Designing an antibody Fv against OrfD

The surface that this binder covers on OrfD, a protein from Brachyspira hyodysenteriae, has three parts: the N-terminus with the start of a helix, and two hairpin-like segments in which strands flank a short loop. The strands offer mostly nonpolar and aromatic side chains, while the loops offer asparagines and backbone groups that can form hydrogen bonds.

The target sequence is: MYLPIAEKKKQQLIAKYNIEKEIIALENVILNKPSIIETDQFYTINGHKFPIYKRSSSAIFSSNICLKDQLILFFIRCNDKVLFTDIKFEE

The starting antibody is: VH: QVQLVQSGSEVKKPGASVKVSCKASGYDFEDSIFSWVRQAPGQGLEWMGWILVYFDEAKYGNNLQGRVTVTTDTSTATAYMEVRSLTSDDTAVYYCARDDIDDDVEDDIVWGQGTLVTVSS VL: DVVMTQSPLSLPVTLGQPASISCRSSQSLEDSDGESELNWFQQRPGQSPRRLIYKASERASGVPDRFSGSGSGTTFTLKISRVEAEDVGIYYCMQSVQEHSTFGQGTKVEIK

A model of the two together, with the target as the first chain:
Amino acid sequence: MYLPIAEKKKQQLIAKYNIEKEIIALENVILNKPSIIETDQFYTINGHKFPIYKRSSSAIFSSNICLKDQLILFFIRCNDKVLFTDIKFEE
Amino acid sequence: QVQLVQSGSEVKKPGASVKVSCKASGYDFEDSIFSWVRQAPGQGLEWMGWILVYFDEAKYGNNLQGRVTVTTDTSTATAYMEVRSLTSDDTAVYYCARDDIDDDVEDDIVWGQGTLVTVSS
Amino acid sequence: DVVMTQSPLSLPVTLGQPASISCRSSQSLEDSDGESELNWFQQRPGQSPRRLIYKASERASGVPDRFSGSGSGTTFTLKISRVEAEDVGIYYCMQSVQEHSTFGQGTKVEIK
């Protein structure tokens, strides 16, 4: 699940850069593996602080192009669920 | 549009439990935060607890000493709040309120109509 | 727990005149991002509460611009620039900086 504002950013990036397959691949990496990169930031809901994690496209490979760290997903997690809070794509 | 309809008023004896329902109508149940607030007659508002529906994660106020449980049922789009070991001090109107989990969305909080719970011997 | 203290507790006002309500917290309400997690609610007679202000100064959707919030740290103010008859009710501040929120005692606004 994406936050509504993050879902909007995701759709804008798909329309502009045609990277839907890369986004889905990175989502699957995050959903199937423990997060390993904790940021110094928190997503706060009613005073409860969730550590924000990130994963870049360096976690996936494409035989046609290399995204390196261009695509980054930010997320929080609780009780075996993941909530995507932001998405960035660096040209 | 989200609408919250709460269960009807209840009369309970001391030592009993009460469970108030809050049925949400709309398509955003899983991206909801439900909060519960009560108001004793002639008194101010008292925050009781909240639940993140997507995570099934609840937090509670210290003043309730573990007597409160908040839950949800996604299949019926309903939030619940239970108070155990009732005393006359628990007589109040109980409100549910729904907010979006995304703090960047500027949607207003939606409130239920309130449920009067009366605890008398 | 963060204690929220409102002043005054009773505020008789004249229609068309400004009104001001103060809220003080026992601890800073600034989160790690520097934003103040302070909310203002209005409860009209016989109605459910309604949020007016969030993050100390942000007006909630559909709230008239005669309502404004200000303050930071431990001291906050709600102002009504010109009181209307529909503004009668009880106003509450509430902190959401901790996992368990707390309300102020309420300020009853009534027309003189």

Binder residues and mutations carry the label HC for the heavy chain or LC for the light chain, and unlabelled residues belong to the target. Numbering runs sequentially along each chain and follows no antibody numbering scheme. All structures and outcomes here are computational predictions, untested by experiment. Each variant is compared with the parent, meaning the best design up to that point.

In the starting complex, CDR-H2 lies across both hairpins, reaching Ile45, His48 and Phe50 on one and the stretch from Ile76 to Leu83 on the other. CDR-H1 also meets Ile45, CDR-H3 extends to Leu3, Pro4 and Ile5, and CDR-L3 sits beside Gly47 and His48.

The first variant carries LC S101H, in CDR-L3, and its predicted binding is stronger. LC Ser101 has no consistent contact with the target, whereas the longer histidine rests against Asn46 and hydrogen-bonds to its backbone. HC Ile33 also gains contact with Asn46, while HC Val105 loses Pro4. The likely lesson is that a polar ring can reach a loop backbone that serine is too short to use. This variant becomes the parent.

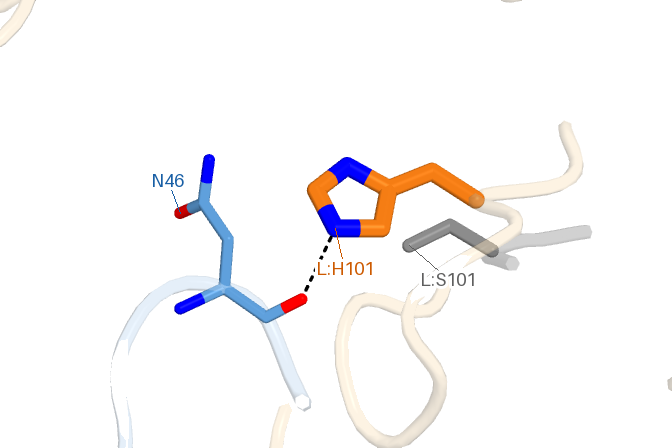
LC S101H beside Asn46, with the old side chain in gray, the new one in orange and the target in blue. In every panel, a dashed line is a polar contact in that particular model; a bond that most other predictions lack is treated as absent in the text.

Combining HC D31N and HC I33P, both in CDR-H1, weakens predicted binding. Position 31 is marginal with either side chain: aspartate grazes Met1 and Pro4, and asparagine only Met1. The clearer change is at HC Ile33, which lies against Ile45 and Asn46 where proline scarcely reaches them. HC Trp50 picks up Ile45, but HC Phe55 loses Arg77 and HC Ile101 loses Leu83. Proline is shorter and constrains the backbone, so it is the more plausible cause, although the two mutations are not separated. The parent is kept.

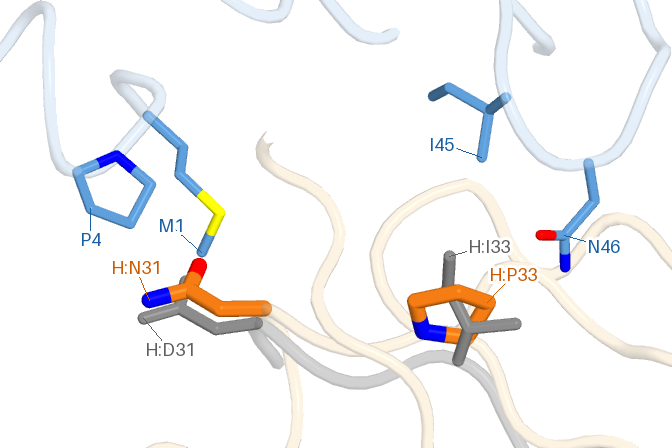
HC I33P and HC D31N, shown with Met1, Pro4, Ile45 and Asn46.

The triple mutation HC D31T, HC W50F and HC Y54G is predicted to be severely damaging. No reliable bound arrangement emerges, so we can reason only from what is removed. HC Asp31 is peripheral, but HC Trp50 covers Asn46 and His48. HC Tyr54 contacts Met1, Lys81, Val82 and Leu83, with hydrogen bonds from its backbone to Lys81 and from its side chain to the backbone of Val82. Glycine deletes that side chain and makes CDR-H2 more flexible. This could explain much of the loss, though the other mutations may share in it.

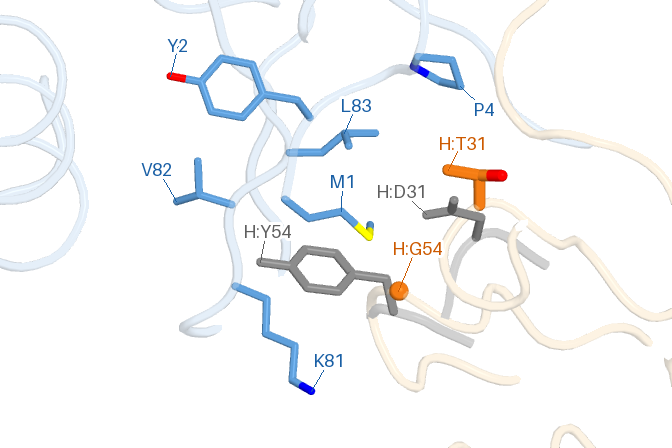
HC Y54G and HC D31T, shown with Met1, Tyr2, Pro4, Lys81, Val82 and Leu83.

With HC Y54A and HC I101E together, predicted binding is much weaker. Alanine retains only Leu83 of the tyrosine's partners, and the neighbouring HC Phe55 and HC Glu57 lose their hydrogen bonds to Asn79. In CDR-H3, HC Ile101 lies among Met1, Leu3, Ile45 and Leu83. Glutamate keeps Leu3 and Leu83 and makes a backbone hydrogen bond to Tyr43, but it brings a charge into nonpolar surroundings, which is usually costly. Either mutation could be responsible, and small gains nearby, such as HC Phe55 reaching Val82, do not compensate.

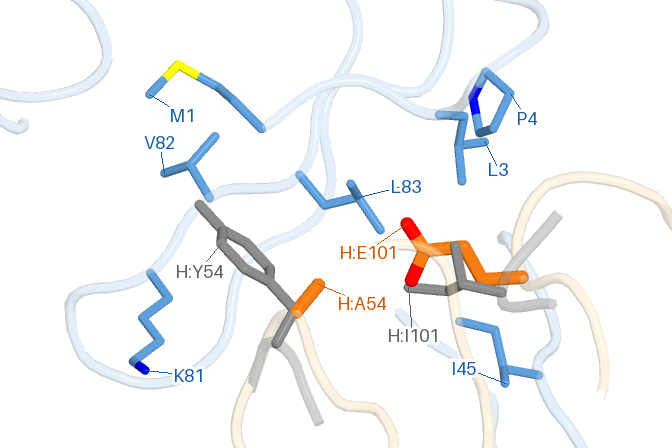
HC I101E and HC Y54A, shown with Met1, Leu3, Ile45, Lys81, Val82 and Leu83.

HC Y54I, made alone, is predicted to be damaging. Isoleucine preserves the nonpolar contacts with Met1 and Leu83 but gives up Lys81 and Val82, including the hydrogen bonds. The bonds from HC Phe55 and HC Glu57 to Asn79 disappear too, while HC Glu30 gains Met1 and HC Phe55 gains Val82. Because this is a single mutation, the loss can be assigned to position 54. Tyrosine probably suits the site because its ring covers nonpolar surface while its hydroxyl reaches the edge of a strand.

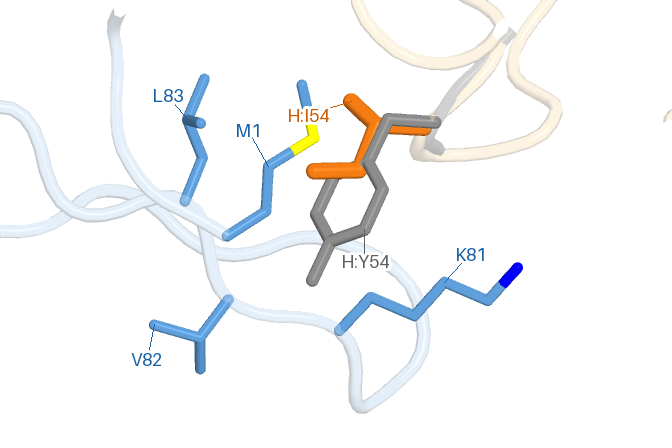
HC Y54I among Met1, Lys81, Val82 and Leu83.

Next come HC I33P, HC W50F and HC D56Y, which together give weaker predicted binding. Proline again falls short of Ile45 and Asn46, and the smaller ring of HC Phe50 keeps Asn46 but loses His48. HC Tyr56 does add a contact with Lys81, where the aspartate only skims Asn79. As in the earlier proline variant, HC Phe55 loses Arg77 and HC Ile101 loses Leu83. That repetition suggests the proline disturbs the fit beyond its own position, but it does not establish the separate cost of any mutation.

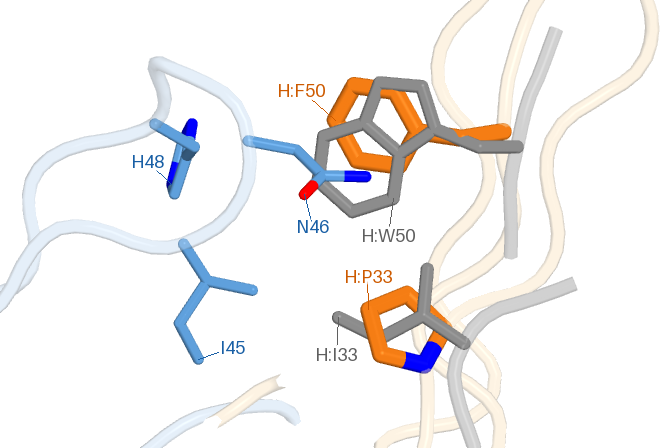
HC W50F and HC I33P beside Ile45, Asn46 and His48.

A variant with HC I33E, HC I101F and LC E99I is also predicted to bind more weakly. HC Glu33 forms a hydrogen bond to Asn46 but abandons the isoleucine's nonpolar contact with Ile45. HC Phe101 keeps Met1, Leu3 and Ile45 and loses Leu83. LC Glu99 both touches and hydrogen-bonds to His48, whereas isoleucine has no polar side-chain group and only brushes the loop. One reading is that polarity is now misplaced twice, with a charge beside Ile45 and a hydrocarbon beside His48. The parent is unchanged.

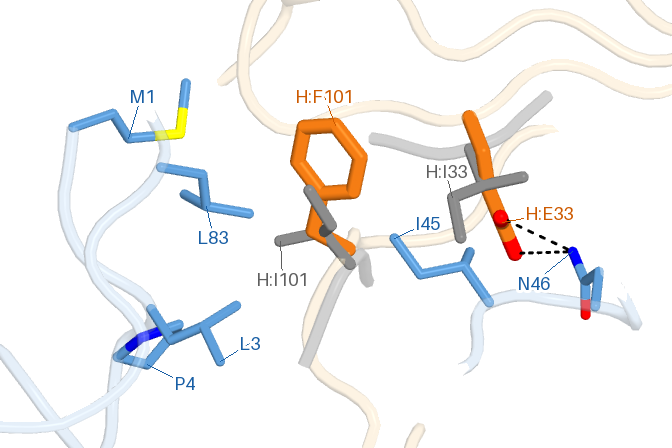
HC I101F and HC I33E, shown with Met1, Leu3, Pro4, Ile45, Asn46 and Leu83.

The single mutation HC Y54L weakens predicted binding. Like isoleucine, leucine contacts Met1 and Leu83 and loses Lys81 and Val82. The hydrogen bonds to Asn79 are lost again, and HC Glu57 also slips away from Cys78. Two differently branched aliphatic residues thus give the same outcome, which suggests that hydrophobic bulk alone cannot replace the tyrosine's shape and hydrogen bonding.

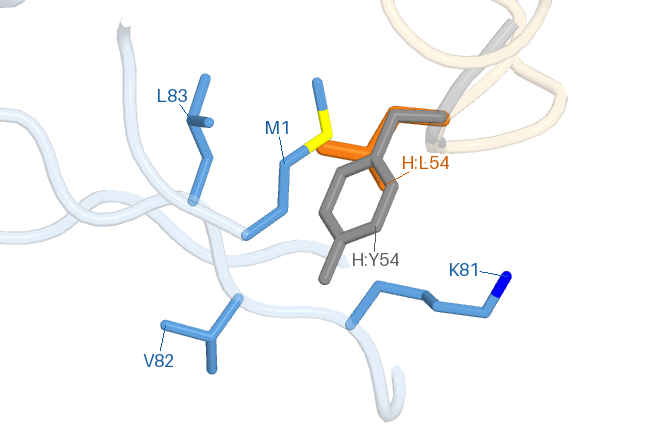
HC Y54L among Met1, Lys81, Val82 and Leu83.

The pair HC E57F and HC D100P is predicted to be advantageous. HC Glu57 touches Cys78 and hydrogen-bonds to Asn79. Phenylalanine gives up that bond but spans His48, Phe50 and Cys78, joining the two hairpins, while HC Lys59 loses its contact with His48. An aromatic ring plausibly gains more on this patch than an exposed hydrogen bond provides. HC Asp100 only grazes Pro4 and the proline has no lasting contact, though it might help by stiffening CDR-H3. Credit cannot be divided, and both mutations pass into the new parent.

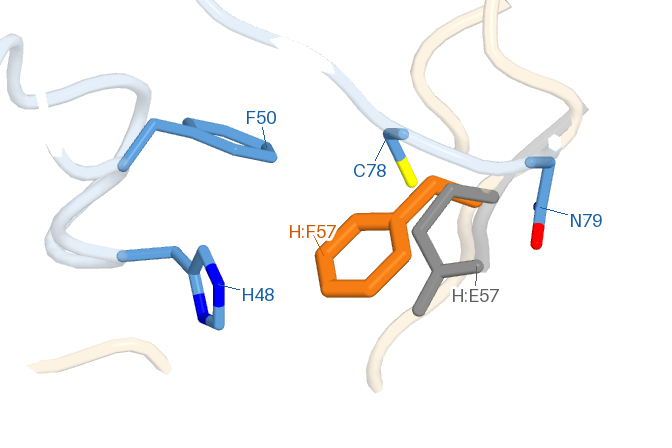
HC E57F beside His48, Phe50, Cys78 and Asn79.

Predicted binding becomes much weaker with HC D31N, HC F55W and HC F57S. Serine loses the ring's contacts with His48 and Phe50 and remains only loosely near Cys78 and Asn79. HC Phe55 nestles among Phe50, Ile76, Arg77, Cys78, Lys81 and Leu83. Tryptophan loses Phe50 and Arg77, but gains Ile45 and hydrogen bonds to the backbones of Cys78 and Lys81. HC Asn31 also settles against Met1 and Pro4. New contacts clearly do not guarantee a better prediction. Removing both phenylalanines from the target's Phe50 may be what outweighs them.

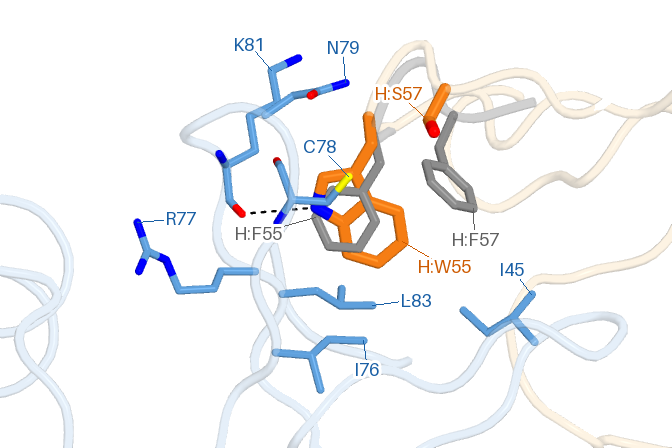
HC F55W and HC F57S, shown with Ile45, Ile76, Arg77, Cys78, Asn79, Lys81 and Leu83.

LC S96N, in CDR-L3, is predicted to be tolerated, with no clear gain or loss. Serine and asparagine both sit at the fringe of Asn46 and Gly47, so exchanging one small polar residue for another changes little. A backbone hydrogen bond appears between HC Asp56 and Asn79 without evident benefit, and the mutation is not kept.

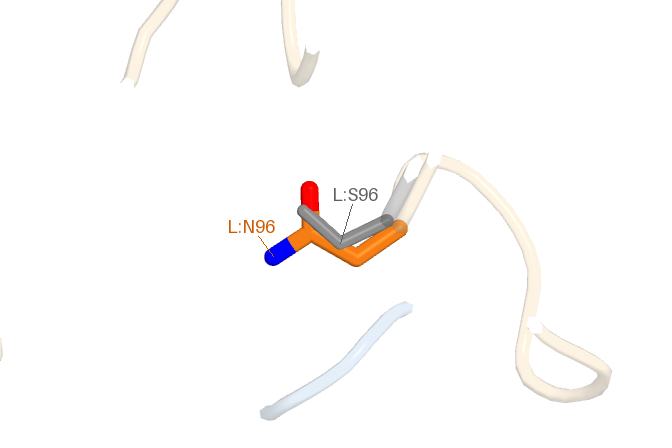
LC S96N, with no target residue near enough to be drawn.

Introducing HC D31H, HC D103Q and LC V97F strengthens predicted binding. Where HC Asp31 only skims Met1 and Pro4, histidine lies against both and hydrogen-bonds to the backbone of Tyr2. The other changes are peripheral: HC Gln103 comes just within reach of Asn46, where the aspartate has no regular partner, and LC position 97 grazes Gly47 with either side chain. The histidine offers the most visible explanation, again pairing ring contact with a bond to the target's backbone, but it is not tested alone. All three mutations enter the parent.

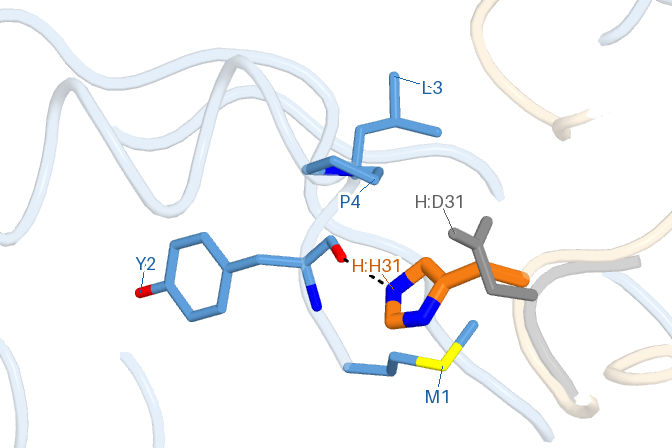
HC D31H beside Met1, Tyr2, Leu3 and Pro4.

HC L52I with LC S32D leaves predicted binding about the same. HC Ile52 contacts Ile45 and Phe50 just as leucine does. In CDR-L1, LC Asp32 forms a salt bridge with Lys49, where serine has no stable contact. The bridge brings no apparent net gain, perhaps because exposed charges are already well solvated, or because the two mutations offset each other. Neither is carried forward.

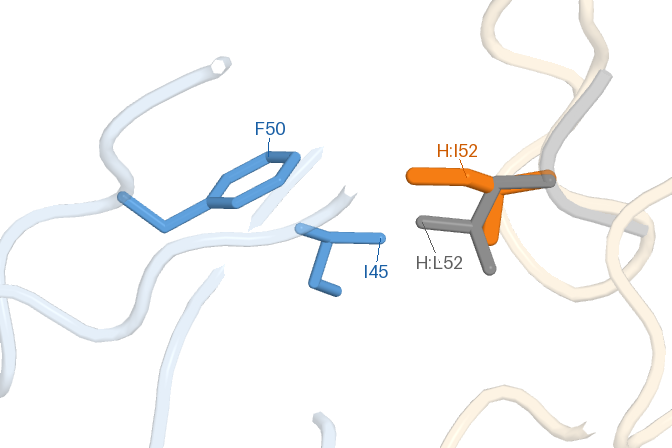
HC L52I beside Ile45 and Phe50.

The combination of HC L52I, HC F57N and HC I101L is predicted to be damaging. HC Ile52 again keeps Ile45 and Phe50. HC Asn57 retains Cys78 but loses His48 and Phe50, much as serine does. HC Leu101 exchanges the isoleucine's contacts with Leu3 and Leu83 for Ile45 and a backbone hydrogen bond to Tyr43. The result fits a preference for an aromatic ring at HC position 57, although the shift at position 101 may contribute. The parent stays.

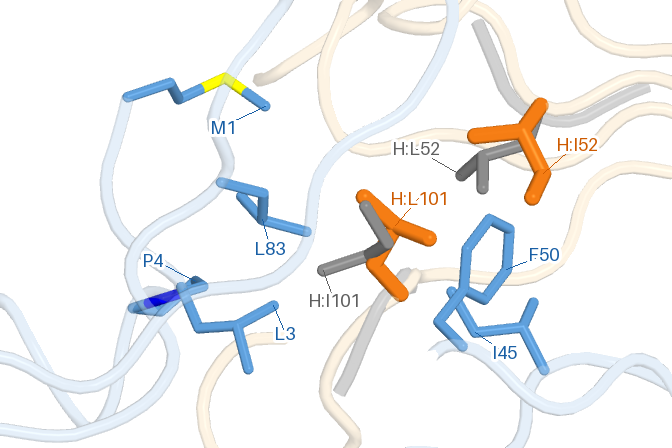
HC I101L and HC L52I, shown with Met1, Leu3, Pro4, Ile45, Phe50 and Leu83.

For LC Q98E, predicted binding is essentially unchanged. Glutamine and glutamate both lie at the margin of Asn46 and Gly47, so the added charge appears to find neither a partner nor a conflict. The mutation is not retained.

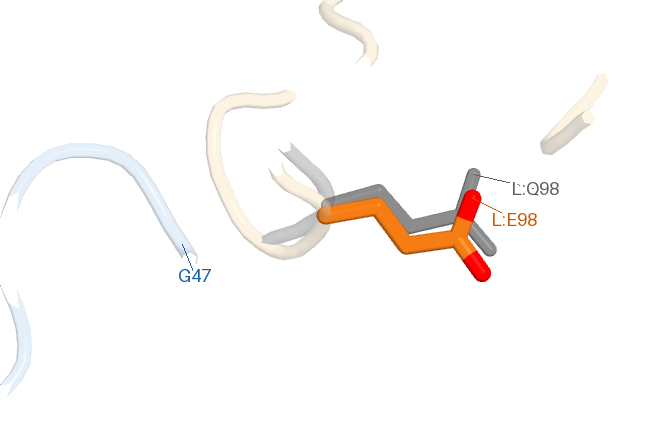
LC Q98E near Gly47.

The best design overall therefore carries HC D31H, HC E57F, HC D100P, HC D103Q, LC V97F and LC S101H. Its predicted binding is much stronger than that of the starting antibody, and its interface is modelled with confidence.

Its sequence is: VH: QVQLVQSGSEVKKPGASVKVSCKASGYDFEHSIFSWVRQAPGQGLEWMGWILVYFDFAKYGNNLQGRVTVTTDTSTATAYMEVRSLTSDDTAVYYCARDPIDQDVEDDIVWGQGTLVTVSS VL: DVVMTQSPLSLPVTLGQPASISCRSSQSLEDSDGESELNWFQQRPGQSPRRLIYKASERASGVPDRFSGSGSGTTFTLKISRVEAEDVGIYYCMQSFQEHHTFGQGTKVEIK

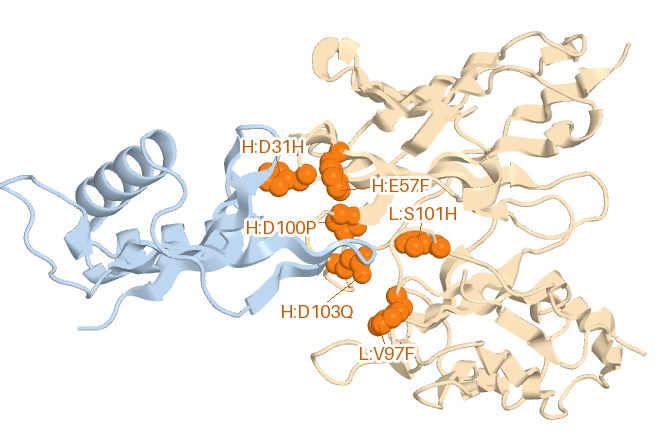
The final complex, with the target in pale blue, the binder in pale orange and the side chains that differ from the start as orange spheres.

For this target, the predictions favor an aromatic CDR-H2 spread over both hairpins. HC Tyr54 has the most direct support, covering Met1 and Leu83 while hydrogen-bonding to Lys81 and Val82. Beside it, they favor phenylalanines at HC positions 55 and 57 around Phe50 and Cys78, and HC Trp50 over Asn46 and His48. Aliphatic residues suit the remaining nonpolar surface: HC Ile33 at Ile45, leucine or isoleucine at HC position 52, and HC Ile101 at Leu3 and Leu83. Much of this evidence comes from combined mutations and is correspondingly less certain.

Around that core, the predictions favor polar side chains that reach a specific partner: LC His101 and HC His31 at the backbones of Asn46 and Tyr2, and LC Glu99 at His48. HC Asp102, never varied, bonds to the backbone of Ile5. The changes to avoid are small or aliphatic residues at HC position 54, small polar ones at HC position 57, and probably proline at HC position 33 or a charge at HC position 33 or 101. Conservative swaps at LC positions 96 and 98, which hardly reach the target, are expected to make little difference.